Interviewer: What chemical problem does this site on a PaaI family thioesterase from Alphaproteobacteria pose for an antibody Fv?

Designer: It mixes charged side chains with loops rich in proline and glycine. A binder has to accommodate both signs of charge, cover small nonpolar patches and find partners for exposed backbone. Nothing here has been made or assayed, so all structures and binding effects are predictions.

Interviewer: The target sequence is: MSTHQALLDEGWRVLHDETFIGHIGSVYTRPAEGCAELAILTLPVHRNMSGAVHGGILMSLFDRAMGRHVRDLHPGERFATGSMTVEFLRRVDVGDVIRIRPIVTKDGRRAVFMRGEAYVEERMVGAASATFLAIH

The starting antibody is: VH: QVQLVQSGAEVKKPGASVKVSCKASGYNFLYLTIHWVRQAPGQRLEWMGWIVPRTNRTKYSQKFQGRVTITRDTSASTAYMELSSLRSEDTAVYYCAGQITNSPDWNGNYYWGQGTLVTVSS VL: DIQMTQSPSTLSASVGDRVTITCRASQSIYNWLAWYQQKPGKAPKLLIYDAKNLRSGVPSRFSGSGSGTEFTLTISSLQPDDFATYYCQQQWSVPFTFGQGTKVEIK

Modelled complex:
């Protein structure tokens, strides 16, 4: 059974996106308690020069997961990432599945404060904090 | 399967208020954003506002700001829309629509109530 | 507010015809466009979301296309059940505005 099929069996669906996140490729989404989670099945194209998964992959997925959650809390209201800090806690190797869960720290009218946690299996590989700001 | 059942038709006089209910079943109400949309006879659909039940946050169309109040009772899985200072042009069918917000089919998981006719006449 | 303009307002067609309805937004809504079918006395029924995604249970003769400001709903072979009014709705920015509708009538 392929890793792709295993993800489908666990309720993940391929994320179809004609823009940047879709071009990263191999991104999945799944409903969870209070949020939609993201996952990425990491591929050789995602590696950095050292052979590990590029940190930009994790940063991009954190931004998408947290940003979508902000939109879920504020349907039809536009927010943009104001700031994001990412801690890269463990090496991620090609073939790992990274799962990302967004967490609301503070839901304000003009600013939403978010955290994100990223796991490979049960091990945390990254953490993020971010502020999303209302835009006109 | 998600179902939204609305309260029955109402007849009101100008200046009165109306409160329409929308009871959801088949999904966790906390993750079911409830939109209110109305349609006057022969006219297009008109979005009035939404409520996010988990946070109790609301947003209203500026056209209705000050006259519309959207609320919810999570224990009853029910949303309410109250429109005050009614005028004859408020005669319309009022719909609630539920949108699942924690699902991969986010924009495709949209379910409509049967509609509630509100007639405003003197 | 984002204005949505449909054309035509009314369309006469026969069973089996290919029907095309257009919707224009006053500014980019990217792909955040829904198409609805509505019959007299009934709630709107979602057909297409995100401009081109067919909702589960909707016949494959319905399709959507477009992005940005210009969108099209196509019925490849009109069936008797398809005589109805069709609305587009932008879901990008509040207020979530609808087009004025296109009534598809039997010729």
């Amino acid at each position: 059974m392929s890793t792709h099929q295993a993800l489908l069996d666990e309720g993940w669906r391929v994320l179809h996106d004609e823009t940047f996140i879709g071009h990263i490729g191999s991104v999945y989404t799944r409903p969870a308690e209070g949020c939609a989670e993201l996952a990425i099945l990491t591929l050789p194209v995602h590696r950095n020069m050292s052979g590990a998964v590029h940190g930009g992959i994790l940063m991009s997925l954190f931004d998408r997961a947290m940003g979508r959650h902000v939109r879920d809390l504020h349907p039809g209201e536009r927010f943009a990432t104001g700031s994001m800090t990412v801690e890269f806690l463990r090496r991620v190797d090609v073939g790992d599945v990274i799962r990302i869960r967004p967490i609301v720290t503070k839901d304000g009218r003009r600013a939403v404060f978010m955290r994100g946690e990223a796991y490979v299996e049960e091990r945390m590989v990254g953490a993020a904090s971010a502020t999303f700001l209302a835009i006109h | 399967q998600v179902q939204l059942v609305q309260s029955g038709a109402e007849v009101k006089k100008p200046g009165a208020s109306v409160k329409v209910s929308c009871k959801a079943s088949g999904y966790n109400f906390l993750y079911l954003t409830i939109h209110w949309v109305r349609q006057a006879p022969g006219q297009r659909l008109e979005w009035m506002g939404w409520i996010v039940p988990r946070t109790n946050r609301t947003k209203y169309s500026q056209k209705f700001q000050g006259r519309v109040t959207i609320t919810r009772d999570t224990s009853a899985s029910t949303a309410y829309m109250e429109l005050s200072s009614l005028r004859s042009e408020d005669t319309a069918v009022y719909y609630c629509a539920g949108q699942i917000t924690n699902s991969p089919d986010w924009n495709g998981n949209y379910y409509w109530g049967q509609g509630t006719l509100v007639t405003v006449s003197s | 507010d984002i204005q949505m303009t449909q054309s035509p307002s009314t369309l006469s067609a026969s069973v089996g015809d290919r029907v095309t309805i257009t919707c224009r937004a006053s500014q980019s809504i990217y792909n955040w466009l829904a198409w609805y079918q509505q019959k007299p006395g009934k709630a709107p029924k979602l057909l297409i979301y995100d401009a081109k995604n067919l909702r589960s249970g909707v016949p494959s003769r319905f399709s959507g296309s477009g992005s940005g400001t210009e969108f099209t709903l196509t019925i490849s072979s009109l069936q008797p059940d398809d005589f109805a009014t069709y609305y587009c709705q932008q879901q990008w920015s509040v207020p979530f505005t609808f087009g004025q509708g296109t009534k598809v009538e039997i010729k």

Numbering runs sequentially along each chain, and the best design so far serves as the template. What does the first trial, heavy-chain V52I in CDR-H2, do?

Designer: It is expected to bind about as well as the start. Valine rests on target P75, and the larger isoleucine also reaches L73. However, heavy-chain Y31 and R54 lose their hydrogen bonds to the target's E33–G34 loop, which may cancel the gain. Valine stays.

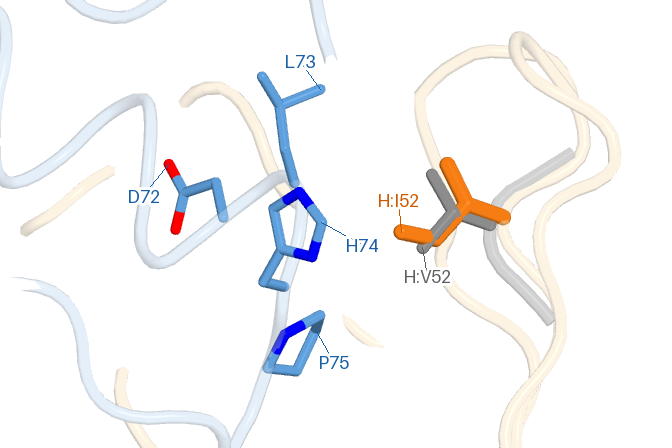
Heavy-chain V52I beside target L73 and P75, with the old side chain gray, the new one orange and target residues blue. In every panel, a dashed line is a polar contact in that particular model; a bond that most other predictions lack is treated as absent in the text.

Interviewer: What about heavy-chain R57S/S103K, in CDR-H2 and CDR-H3?

Designer: That is expected to be a far weaker binder. In the template, R57 lies against target H74 and holds D107 through a salt bridge and a hydrogen bond to its backbone, while the S103 backbone bonds to target R68. The variant has no reliable bound structure, and this trial cannot separate the two mutations.

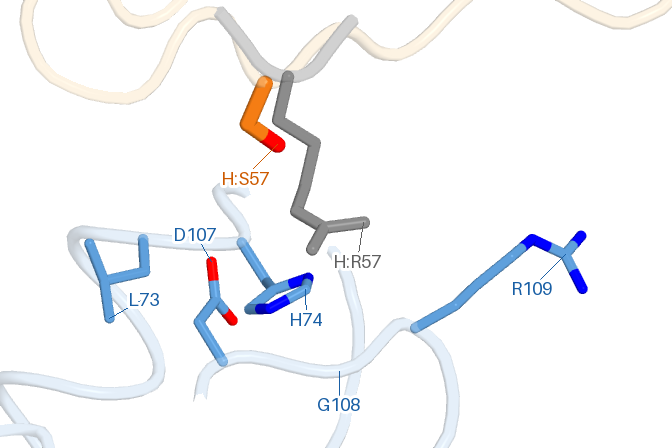
Heavy-chain R57S, overlaid on the earlier design's pose, near target H74 and D107.

Interviewer: And heavy-chain P53V with light-chain N53Y, each in its chain's second CDR?

Designer: This pair is expected to make a stronger binder, and becomes the template. Light-chain Y53 lays its ring on target H16, where asparagine had no lasting contact. Heavy-chain position 53 makes no stable contact as either residue, and heavy-chain Y31 loses its bond to target G34. The aromatic contact may help, but so might replacing a rigid proline.

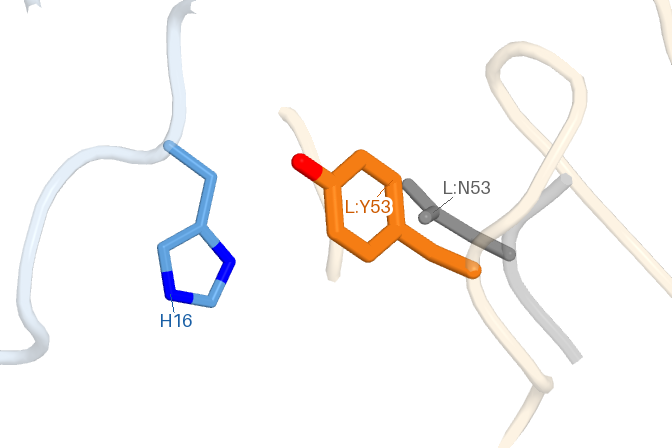
Light-chain N53Y next to target H16.

Interviewer: How does heavy-chain Y31R/W50R, in CDR-H1 and CDR-H2, fare?

Designer: A much weaker binder is expected. R31 trades packing on target E33 and G34 for a salt bridge to E33. R50 keeps tryptophan's contacts with target P75 and pairs with E77, but no longer covers H74. Heavy-chain S103 also loses its bond to target R68, and light-chain F96 its contact with P75. Exposed salt bridges may be poor compensation for aromatic packing.

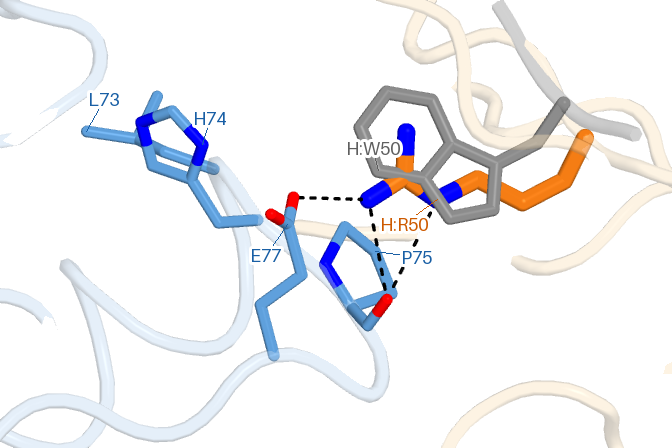
Heavy-chain W50R among target H74, P75 and E77.

Interviewer: What happens with heavy-chain Y31D?

Designer: It is expected to be a stronger binder, and is carried forward. Aspartate gives up the ring's packing on target E33 and G34 but hydrogen-bonds to the G34 backbone. In CDR-H3, heavy-chain N102 gains contact with target P31, and W106 a hydrogen bond to D72. The smaller residue may let the loops settle better, despite the nearby negative charge of E33.

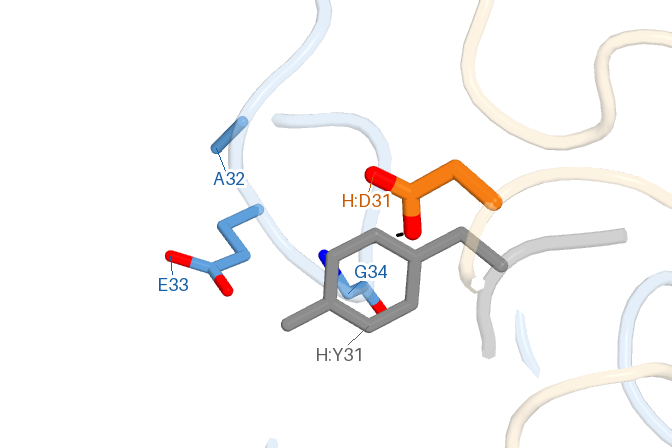
Heavy-chain Y31D beside target A32, E33 and G34.

Interviewer: And light-chain Y53R/W92Y, in CDR-L2 and CDR-L3?

Designer: No real change in binding is expected, so the template stands. R53 rests on target H16, which tyrosine only grazes in this template. Y92 keeps tryptophan's packing on target R78 but loses the backbone hydrogen bond to R71, while heavy-chain W106 picks up target P75. The gains and losses may balance.

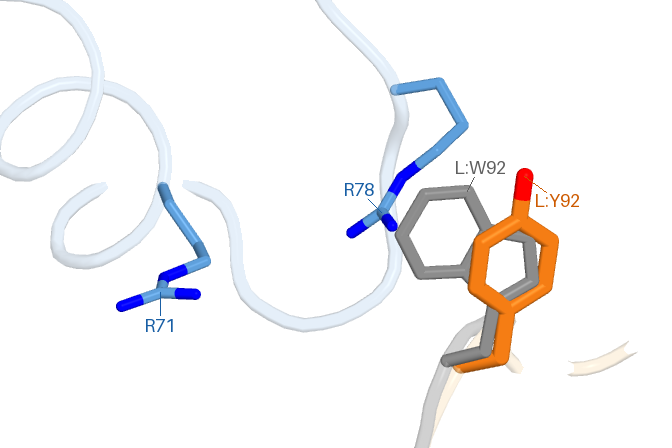
Light-chain W92Y near target R71 and R78.

Interviewer: What does heavy-chain Y27N/S103G, in CDR-H1 and CDR-H3, do?

Designer: The result is expected to be a weaker binder. Y27 only brushes target P31, asparagine makes no lasting contact, and G103 keeps the backbone bond to target R68. Heavy-chain R54 slips off target G34. These small changes explain little, though either mutation might loosen its loop.

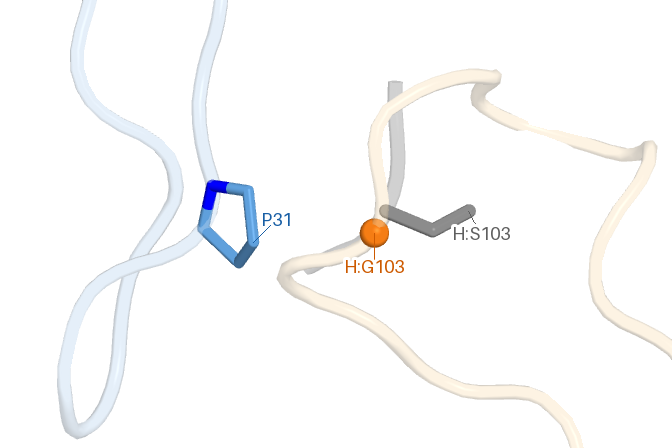
Heavy-chain S103G with target P31.

Interviewer: How about heavy-chain N102Q/P104R, both in CDR-H3?

Designer: This variant is expected to bind more weakly. Glutamine retains the hydrogen bond to the target's A32 backbone and the packing on C35 and A36, but loses P31. Proline sits against target R13, T29 and P31, whereas arginine merely skims R68. Heavy-chain T101 and S103 both lose their backbone bonds to R68. The loop appears to shift, and new contacts, including a salt bridge from heavy-chain D105 to target R64, seem not to compensate.

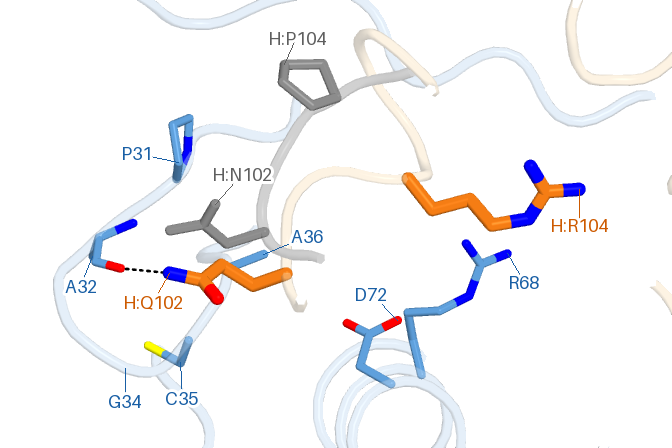
Heavy-chain N102Q/P104R near target P31, A32, C35, A36 and R68.

Interviewer: And heavy-chain R57L?

Designer: It is expected to be a far weaker binder, with no dependable pose. Leucine has hydrophobic bulk, but it cannot reproduce arginine's salt bridge or hydrogen bond with target D107. That suggests the charged tip matters greatly.

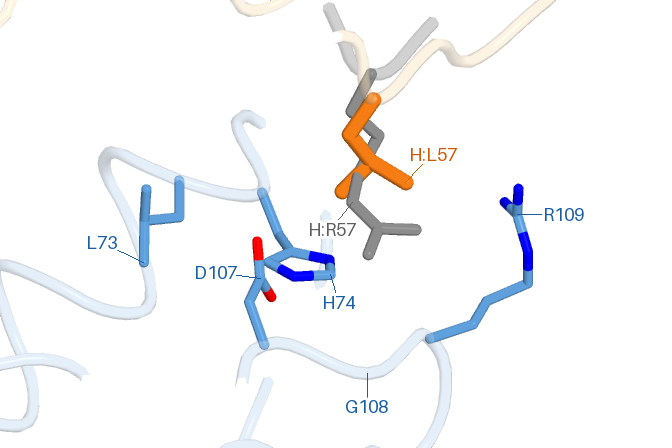
Heavy-chain R57L near target L73, H74 and D107.

Interviewer: What about heavy-chain N102D?

Designer: Here a much weaker binder is expected. Aspartate still touches target C35, but loses P31, A36 and the hydrogen bond to the A32 backbone. Asparagine and glutamine both make that bond, and both have an amide that can donate hydrogen. Aspartate probably puts a charge, with no donor, where a backbone carbonyl needs one.

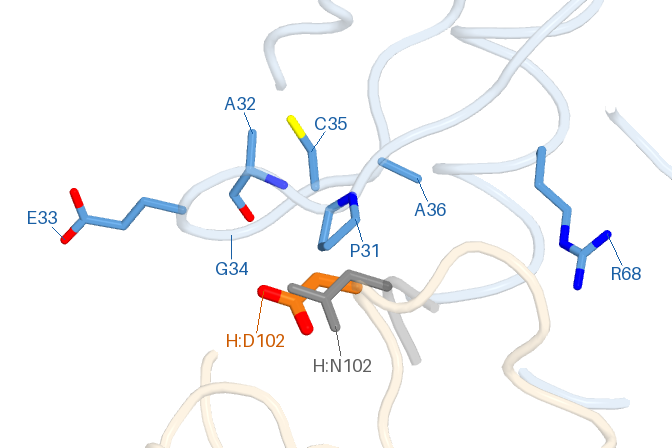
Heavy-chain N102D beside target P31, A32, C35 and A36.

Interviewer: What comes of heavy-chain R57T?

Designer: Threonine is expected to give a far weaker binder, again without a trustworthy pose. It is polar, but uncharged and probably too short to lie along target H74 and reach D107. Taken with leucine, this points to a need for arginine's reach and charge.

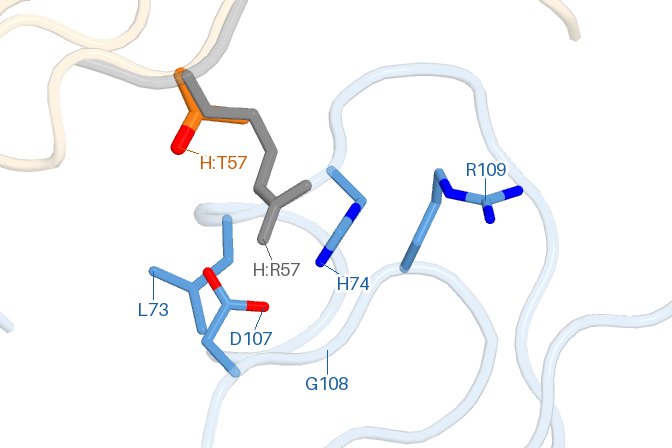
Heavy-chain R57T, overlaid on the earlier design's pose, near target H74 and D107.

Interviewer: And heavy-chain S103A?

Designer: Expected binding is essentially unchanged, and serine stays. The bond to target R68 comes from the binder's backbone, so alanine keeps it, as glycine does. The hydroxyl appears dispensable.

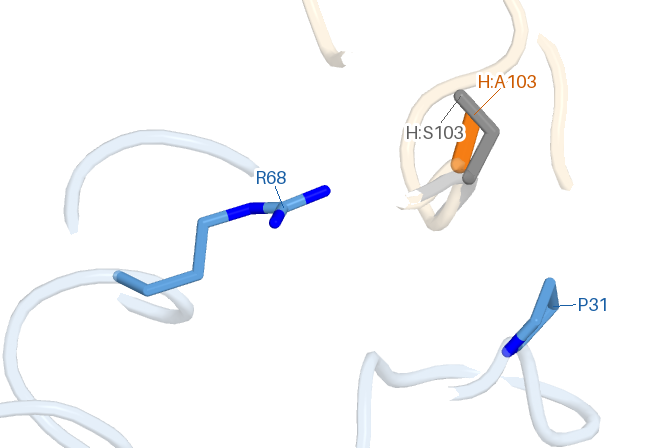
Heavy-chain S103A near target P31 and R68.

Interviewer: How does heavy-chain P104W fare?

Designer: It is expected to be neither a stronger nor a weaker binder, so it is not adopted. Tryptophan covers target R13, T29 and P31 as proline does, and adds a hydrogen bond to the G11 backbone, while heavy-chain N102 loses P31. There seems to be room for a large ring, but no net reward.

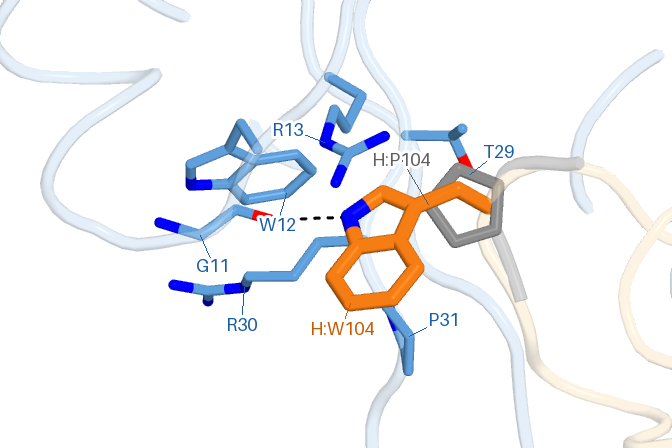
Heavy-chain P104W against target G11, R13, T29 and P31.

Interviewer: What about heavy-chain T55L, in CDR-H2?

Designer: That is expected to be a weaker binder. Threonine only just reaches target L73 and D107. Leucine packs properly on L73, but heavy-chain R57 loses its hydrogen bond to the D107 backbone. The added bulk may disturb a more valuable neighbour.

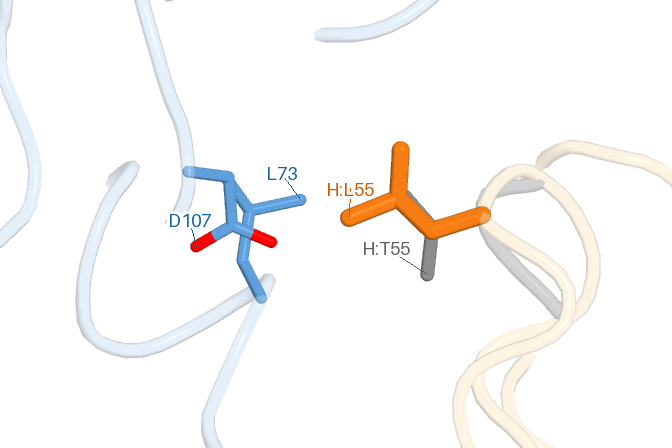
Heavy-chain T55L beside target L73 and D107.

Interviewer: And heavy-chain R54S with light-chain F96Y, in CDR-H2 and CDR-L3?

Designer: Together they are expected to make a weaker binder. Serine loses arginine's contact with target G34. Tyrosine still rests on target G76 and adds a hydrogen bond to its backbone, but gives up phenylalanine's contact with P75. Either loss of packing could be responsible.

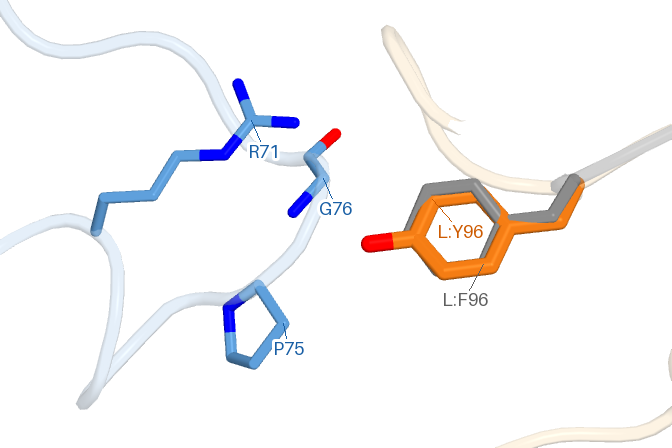
Light-chain F96Y near target R71, P75 and G76.

Interviewer: What does heavy-chain T33S, in CDR-H1, do?

Designer: A far weaker binder is expected. Both residues only graze target P75, so the contacts do not explain it. Threonine's methyl group might support the surrounding loops, but that is conjecture.

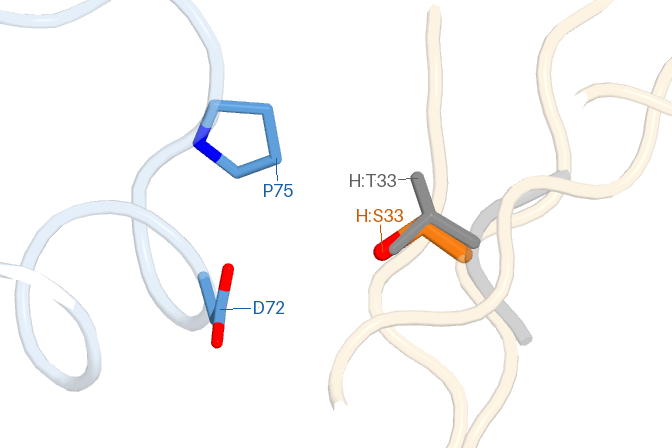
Heavy-chain T33S near target D72 and P75.

Interviewer: Which design is best overall?

Designer: The one with heavy-chain Y31D/P53V and light-chain N53Y. It has a confidently modelled interface and is expected to be a much stronger binder than the start.

Its sequence is: VH: QVQLVQSGAEVKKPGASVKVSCKASGYNFLDLTIHWVRQAPGQRLEWMGWIVVRTNRTKYSQKFQGRVTITRDTSASTAYMELSSLRSEDTAVYYCAGQITNSPDWNGNYYWGQGTLVTVSS VL: DIQMTQSPSTLSASVGDRVTITCRASQSIYNWLAWYQQKPGKAPKLLIYDAKYLRSGVPSRFSGSGSGTEFTLTISSLQPDDFATYYCQQQWSVPFTFGQGTKVEIK

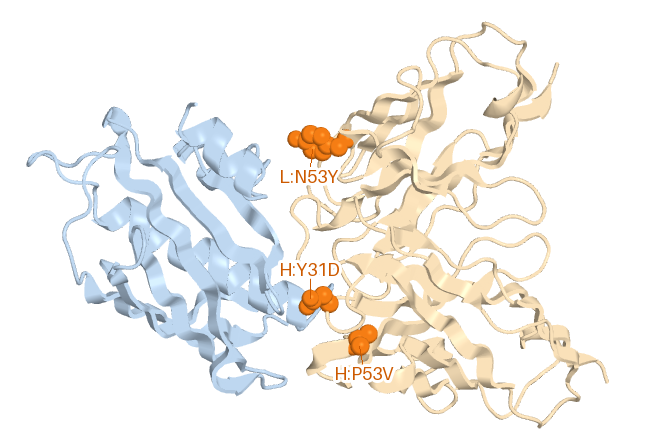
The whole final complex, with the target pale blue, the binder pale orange and the side chains that differ from the start as orange spheres.

Interviewer: So what does this target want from a binder?

Designer: Above all, the predictions favor arginine at heavy-chain 57 for target D107, and a neutral amide, preferably asparagine, at heavy-chain 102 for the A32 backbone. They also favor aspartate over tyrosine at heavy-chain 31 and threonine at heavy-chain 33. Heavy-chain 103 accepts serine or alanine, and 104 proline or tryptophan.

Around these, the best model covers the target's H74–G76 loop with heavy-chain W50 and light-chain F96, and packs heavy-chain W106 and light-chain W32 against target R71. Salt bridges join heavy-chain K59 to target E77 and light-chain K52 to target E18. None of these residues is changed alone, so their individual worth is uncertain.

The predictions argue against short or greasy replacements at heavy-chain 57, a negative charge at 102, and bulk at 55. They give no reason to accept a new salt bridge or hydrophobic contact at the cost of existing packing and backbone hydrogen bonds.